# Design review: a minibinder against a TlpA family protein disulfide reductase

The target is a TlpA family protein disulfide reductase from Roseiconus lacunae.

Target sequence: MQLPDTPLPENSGESTEADSGKGGLEMPDLNDAAKQESPAVDLRLASWKEVEAKAKSTGKVTVVDLWSTSCAPCIKEFPELVKLHREQGDQIACFAVSVDYDGRKTRPPETYTEMVTEFLASKKAEFPNFLCETPSDEVFSTVDLPSIPAVLVFDEEGNLVKRFIDVGETAGFTYESHVRPFLETLGS

Starting binder sequence: MRRRFFDDEDEFFEEVEEDLERMKRILREVFERMEELFREFIEAIEKGPEAAYKKLIEIEDESEYLYRSVAYQFSYYFRRLKERYREYLRRR

The two are predicted to dock like this:
């Protein structure tokens, strides 16, 4: 039956609904009524200009991580951004910006929303997240990057003070070896 | 004469080699994606002409992106290599 989860507390209706191959479509059941306490992922569609303006106006050192769902090294390193936010989020603002949208007309930005949201939720990315509406090659050209992974650091006054770029198997950056040490120099 | 394992020269040549390796990876990834697009089109043919036509629209769109992406990245790395050589030559 498709009716929603009942208002009753049990019967969490993960069951059924639609049918077909796998499965249920929605899970209102997950007891949002019980206030499904997982924090919701904050994901907004925004142009790069909008993202940059927000990063420059936090009043804090701000780390902006550029990533995509098809970037294996980005995905591997992403938990380190989550860890940085957990440990220092009061002093350092953390943003993650998906550049999955690459300007293809047949794949407008909204086509990536579900996949990006699922990834961010799986990593508990509880900071501002953006799905960039500016095509990825324009973003890279604007900030002078070759590709992702990439991390930008803005100081408390909104100046871009560092770009971490270059990922190869042997030469690249990590949060532990490059980003965190650099952030410490800003705190001194 | 040369000294000490060419410390500055070793770093310079390592950086050049890394940029060249990145460019090789870019080419490999583009070729792999083109092969995937070709297979997707063959599969779409098997599903019928409407599916094939829709897939061709997607392929045309993505091919344009792939071309721009490769051109931009190569331009970036050649510009970066130029900067590395300029800095190296200036320090000598």

All structures and binding effects described here are computed predictions; none has been measured.

## Step 1: Y76W

Under Y76W, predicted affinity for the target goes up. Tyr76, on the binder's second helix, rests against the target loop residues Asp144, Leu145 and Pro146. Tryptophan keeps that packing, extends it to the target's Ile165, and hydrogen bonds to both the side chain and the backbone of Asp144. Nearby, the binder's Tyr72 gains a hydrogen bond to the backbone of target Ser141.

The larger indole ring probably suits this site because it covers more nonpolar surface while still offering a hydrogen bond donor. The Y76W design becomes the incumbent, the best so far and the base for further mutation.

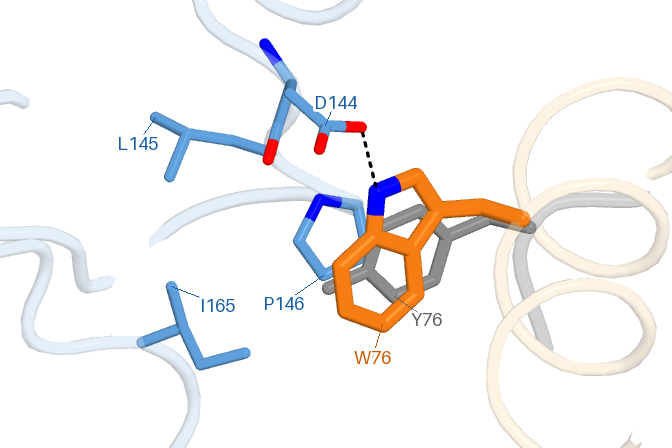
Y76W, with the old side chain in gray, the new one in orange, and the target's Asp144, Leu145, Pro146 and Ile165 in blue. Each close-up shows one of several predicted models, with close polar atoms joined by dashes; only those that persist from model to model count as bonds in the text.

## Step 2: E62Y

With E62Y, modelled binding comes out weaker than for the incumbent. Glu62, on the binder's second helix, lies against the target's Arg104 and forms a salt bridge with it. Tyrosine only grazes that arginine. The likely cost is the lost charge pair, which the neutral ring does not repay in packing. Glu62 stays.

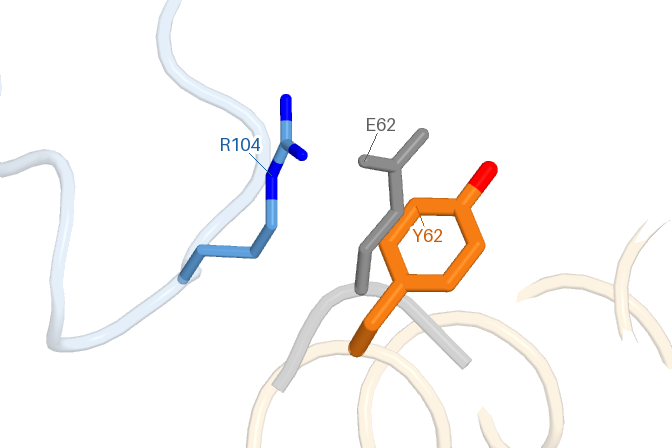
E62Y beside the target's Arg104.

## Step 3: E43I and Y65A

In this model, E43I and Y65A together appear to leave the binder better at binding the target. Position 43, on the binder's first helix, has no lasting contact with the target as either glutamate or isoleucine. On the second helix, Tyr65 leans on the target's Asp102 and Arg104, whereas alanine reaches only Arg104. The binder shifts, and its Trp76 stops packing against target Asp144.

Removing a bulky ring may let the helix settle against the loop, and alanine is a good helix former. The contacts show no obvious gain, however, and neither mutation can be credited alone. Both pass into the new incumbent.

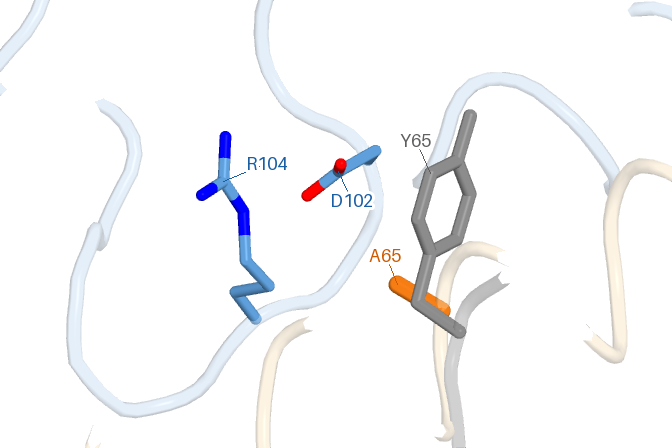
Y65A near the target's Asp102 and Arg104, with the old binder laid onto the new pose.

## Step 4: Y72F

The prediction for Y72F is reduced binding. Tyr72, on the binder's second helix, sits against the target's Phe140, Ser141 and Pro146, where a helix gives way to a loop, and hydrogen bonds to the backbone of Phe140 and Leu145. Phenylalanine preserves the packing but has no hydroxyl to make those bonds. This suggests that the exposed backbone needs a polar partner. The incumbent keeps Tyr72.

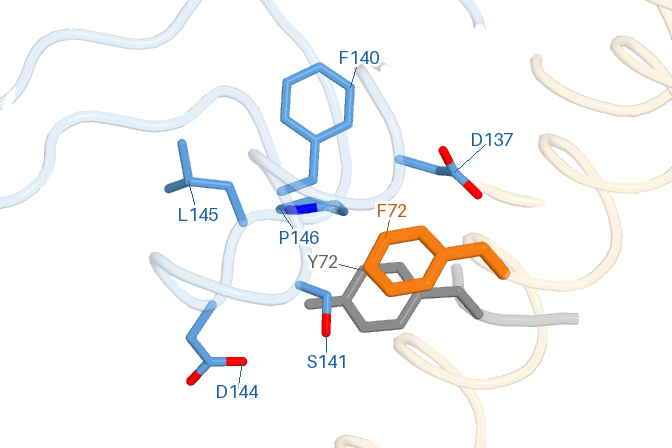
Y72F among target residues including Phe140, Ser141, Leu145 and Pro146.

## Step 5: D19I

Under D19I, computed affinity for the target rises. Asp19, on the binder's first helix, hardly reaches the target's Val167, while isoleucine packs against it. The pose adjusts, the binder's Trp76 regains a hydrogen bond to the backbone of target Asp144, and the binder's Arg33 no longer sits close to the like-charged target Arg104.

A branched hydrocarbon is a more natural neighbor for valine than a carboxylate, which plausibly explains the gain, although the changes elsewhere may contribute. D19I joins the incumbent.

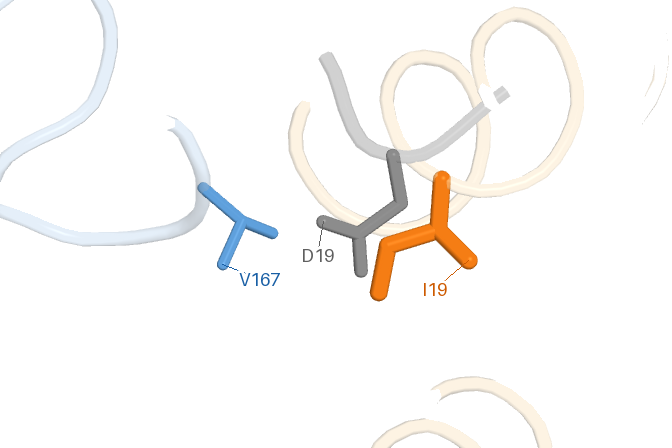
D19I next to the target's Val167.

## Step 6: R68N and W76S

With R68N and W76S, predicted binding is far weaker than for the incumbent. Both positions lie on the binder's second helix. Arg68 packs and forms a salt bridge with the target's Asp137, and hydrogen bonds to the backbone of Asp102. Trp76 bonds to the target's Asp144 and covers Leu145, Pro146, Ile165 and Val167.

The variant cannot be placed reliably on the target, so its new contacts are unknown. Shorter side chains presumably give up both the charge pair and the nonpolar cover, but the share of each in the loss is unresolved. Neither mutation is kept.

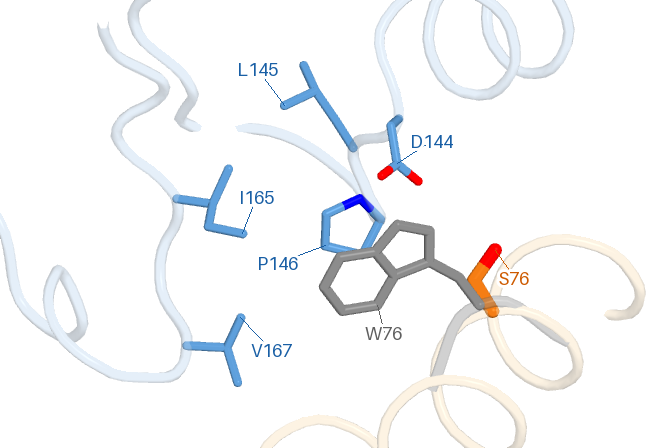
W76S laid onto the earlier design's pose, with the target's Asp144, Leu145, Pro146, Ile165 and Val167.

## Step 7: E62K

In this model, E62K appears to leave the binder far worse at binding the target. The salt bridge from Glu62 to the target's Arg104 disappears, and lysine makes only marginal contact there. As the binder moves, its Glu58 leaves target Thr106 and its Trp76 loses the bond to the Asp144 backbone, although its Glu18 picks up target Gly168.

Neutral tyrosine at this position brings a plain loss and positive lysine a large one, as expected if Arg104 favors an acid and repels a base. Glu62 is retained.

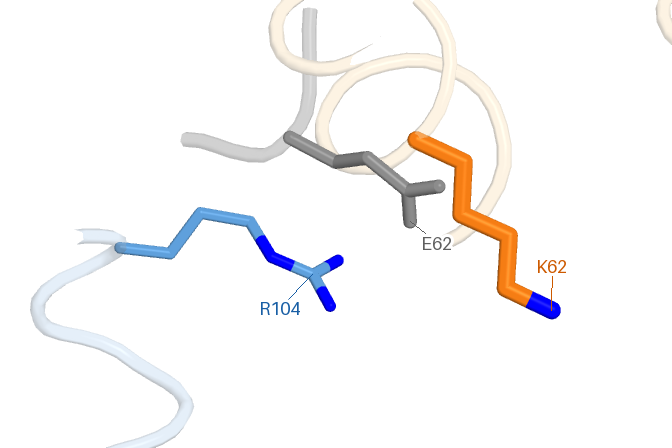
E62K beside the target's Arg104.

## Step 8: D61R

For D61R, the prediction is sharply reduced binding. Asp61, on the binder's second helix, nestles against the target's Arg104, Lys105 and Thr106. It hydrogen bonds to the backbone of the latter two and to the Thr106 side chain. Arginine makes none of these bonds and merely brushes Thr106. In the shifted pose, the binder's Glu58 and Glu62 also lose their packing against this loop.

A short carboxylate seems well matched to the loop's hydrogen bond donors and positive charge, whereas a long cation complements neither. The mutation is dropped.

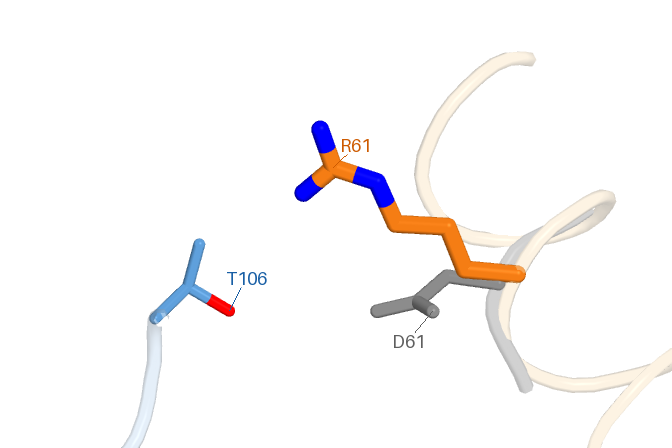
D61R near the target's Thr106, with the old binder laid onto the new pose.

## Step 9: D61A and Y72F

Under D61A and Y72F, predicted affinity falls steeply. The binder's Ala61 still touches target Thr106 but lacks the aspartate's hydrogen bonds. Its Phe72 lies against the target's Asp137, Phe140, Ser141 and Pro146 without the tyrosine's bonds to the backbone. The pose changes, and the binder's Glu58 and Trp76 lose contacts too.

Y72F alone causes a smaller loss on an earlier incumbent, so removing Asp61 probably adds damage of its own. The incumbent is unchanged.

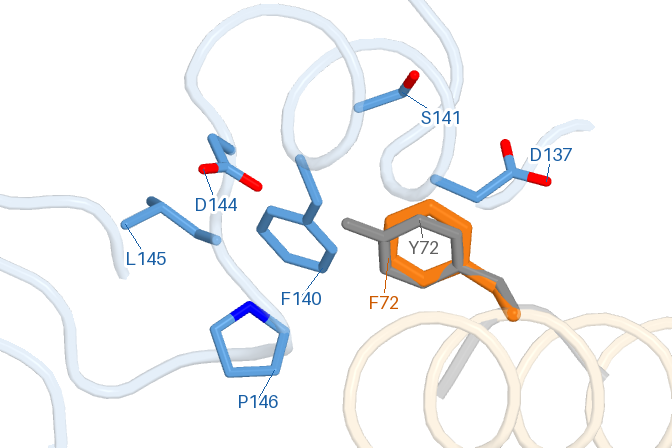
Y72F with target residues including Asp137, Phe140, Ser141 and Pro146.

## Step 10: R22N

With R22N, computed binding comes out about equal to the incumbent's. Arg22, on the binder's first helix, meets the target's Asp166 through packing, a salt bridge and a hydrogen bond to its backbone. Asparagine keeps only the backbone bond. In the adjusted pose, the binder's Tyr72 reaches target Asp137, its Arg33 again approaches target Arg104, and its Trp76 loses the bond to the Asp144 backbone.

This salt bridge seems dispensable, perhaps because the backbone bond is the more useful part of the contact. With no gain predicted, Arg22 stays.

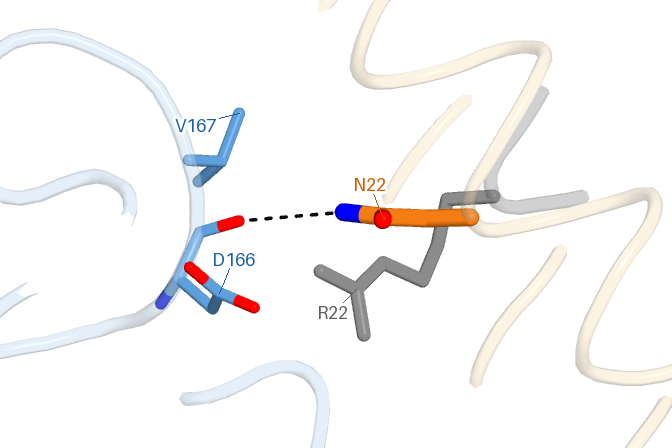
R22N alongside the target's Asp166 and Val167.

## Step 11: E15L and I43Y

In this model, E15L and I43Y appear to leave the binder no better or worse at binding the target. On the first helix, Glu15 rests against the target's Gly168, while leucine only skims Val167 and Gly168. Position 43 still has no stable target contact. The binder shifts so that its Glu18 packs against Val167 and bonds to the Gly168 backbone, which may offset the looser contact at position 15. Neither mutation is carried forward.

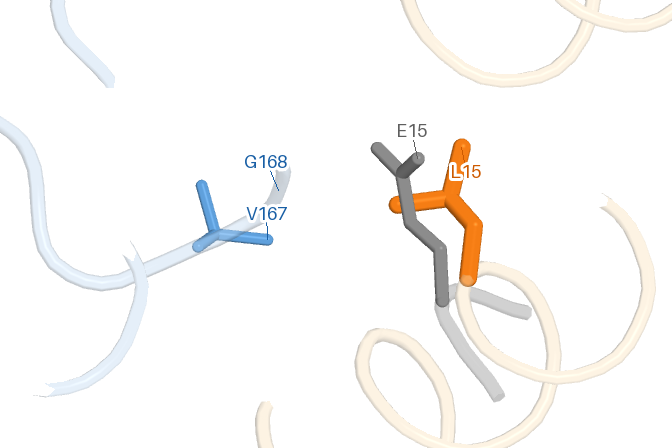
E15L near the target's Val167 and Gly168.

## Step 12: E36D and A65P

The predicted effect of E36D with A65P is to reduce binding. Position 36, on the binder's first helix, makes no consistent target contact before or after. In the incumbent, Ala65 lightly touches the target's Asp102 and Arg104, and proline packs against both. Yet the pose moves, separating binder Glu58 from target Thr106 and breaking the bond from binder Tyr72 to the Ser141 backbone.

Proline lacks the amide hydrogen that helical bonding needs, so distortion of the second helix is a reasonable suspicion, though A65P is not tested alone. Both mutations are discarded.

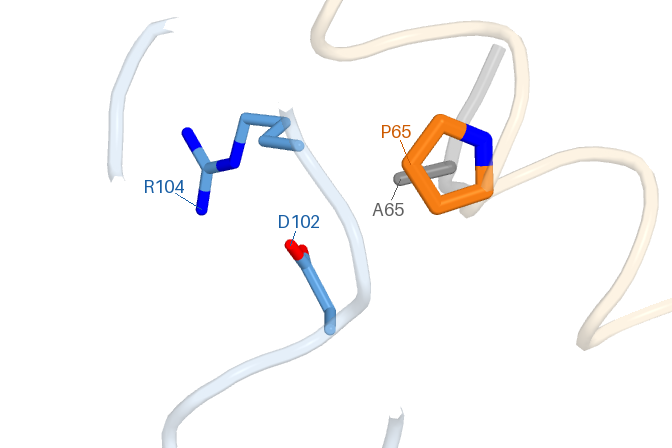
A65P beside the target's Asp102 and Arg104.

## Step 13: E36R and E40D

Under E36R and E40D, expected affinity holds steady. Neither of these positions on the binder's first helix engages the target persistently, with the old side chains or the new. That is probably why even a charge reversal is tolerated. The incumbent stands.

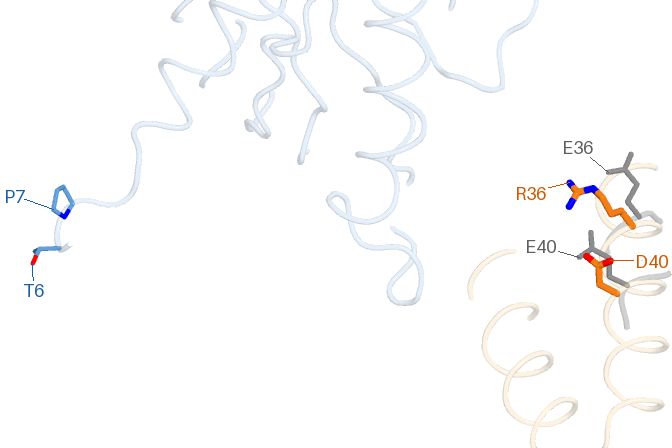
E36R and E40D, shown with the target's Thr6 and Pro7.

## Step 14: Y72R

With Y72R, modelled binding is roughly level with the incumbent's. The binder's Tyr72 hydrogen bonds to the target backbone at Phe140, Ser141 and Leu145. Arginine bonds to the backbone at Leu145 and Pro146, lies against Asp137 and Phe140, and forms a salt bridge with Asp137. As the pose shifts, the binder's Arg68 loses its own bridge to Asp137, its Glu18 meets target Val167, and its Arg33 nears target Arg104.

One salt bridge in effect replaces another. Set beside Y72F, the result suggests that hydrogen bonding to this backbone matters more than having an aromatic ring. Tyr72 remains.

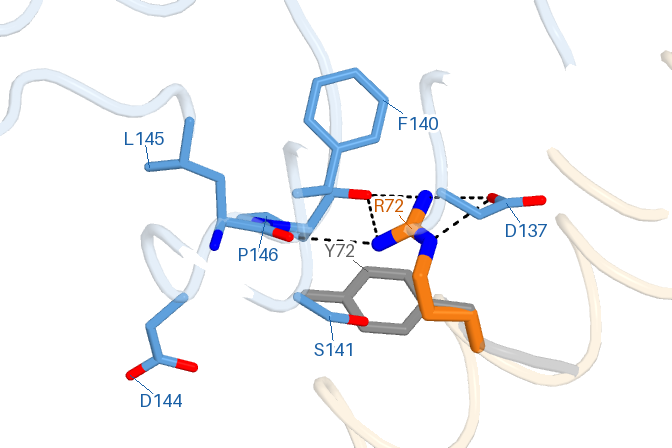
Y72R among target residues including Asp137, Phe140, Leu145 and Pro146.

## Step 15: Y77P

In this model, Y77P appears to leave the binder worse at binding the target. Tyr77, on the second helix, presses against the target's Pro146, and proline keeps no regular contact. The binder repositions: its Arg22 gives up target Asp166 for a hydrogen bond to Ser147, its Arg80 pairs with target Asp144, and its Arg33 comes close to target Arg104. Lost packing and a disturbed helix could each account for the decline. The mutation is not adopted.

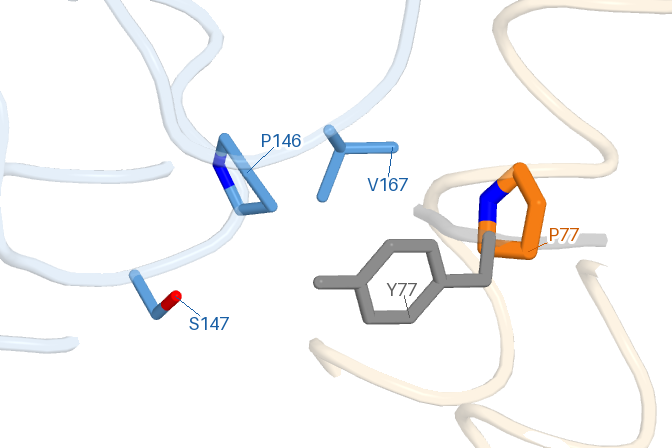
Y77P with the target's Pro146, Ser147 and Val167.

## The final design: D19I, E43I, Y65A and Y76W

The best design overall is the incumbent from step 5. It is predicted to bind far better than the starting binder, and its interface is modelled with confidence.

Final binder sequence: MRRRFFDDEDEFFEEVEEILERMKRILREVFERMEELFREFIIAIEKGPEAAYKKLIEIEDESEALYRSVAYQFSWYFRRLKERYREYLRRR

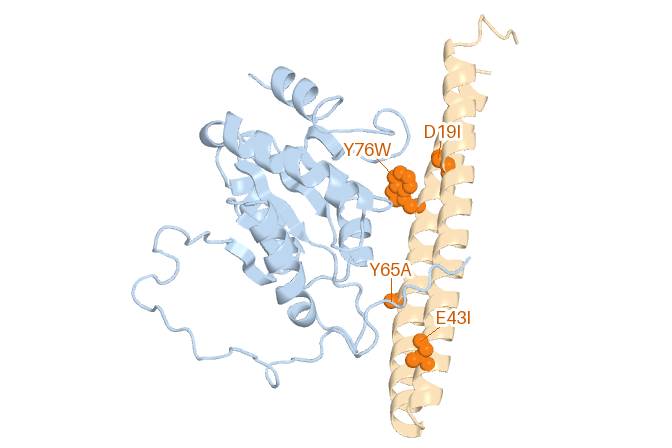
The whole final complex, with the target in pale blue, the binder in pale orange, and the side chains changed by D19I, E43I, Y65A and Y76W as orange spheres.

## What this target wants from a binder

The predictions favor an interface carried mainly by the binder's second helix. Facing the target's basic loop from Arg104 to Thr106, they favor acids: Asp61 to accept hydrogen bonds and Glu62 to pair with Arg104. Binder position 72 does best with a side chain that can hydrogen bond to the target backbone around Leu145, with tyrosine and arginine serving about equally. At position 76, tryptophan is preferred to tyrosine, bonding to the target's Asp144 while covering the nonpolar patch around Pro146 and Ile165. The binder's Tyr77 is worth keeping. Its Arg68 and Arg79 pair with target Asp137 and Asp144, though their individual value is untested.

On the first helix, the predictions favor nonpolar Ile19 against the target's Val167, while positions 15, 22, 36, 40 and 43 tolerate the substitutions tried. A small residue at binder position 65 looks useful, with the caveat that Ala65 arrives together with Ile43. The predictions argue against positive charge or loss of the acid at 61 and 62, phenylalanine at 72, shortening 68 and 76 together, and proline in the second helix.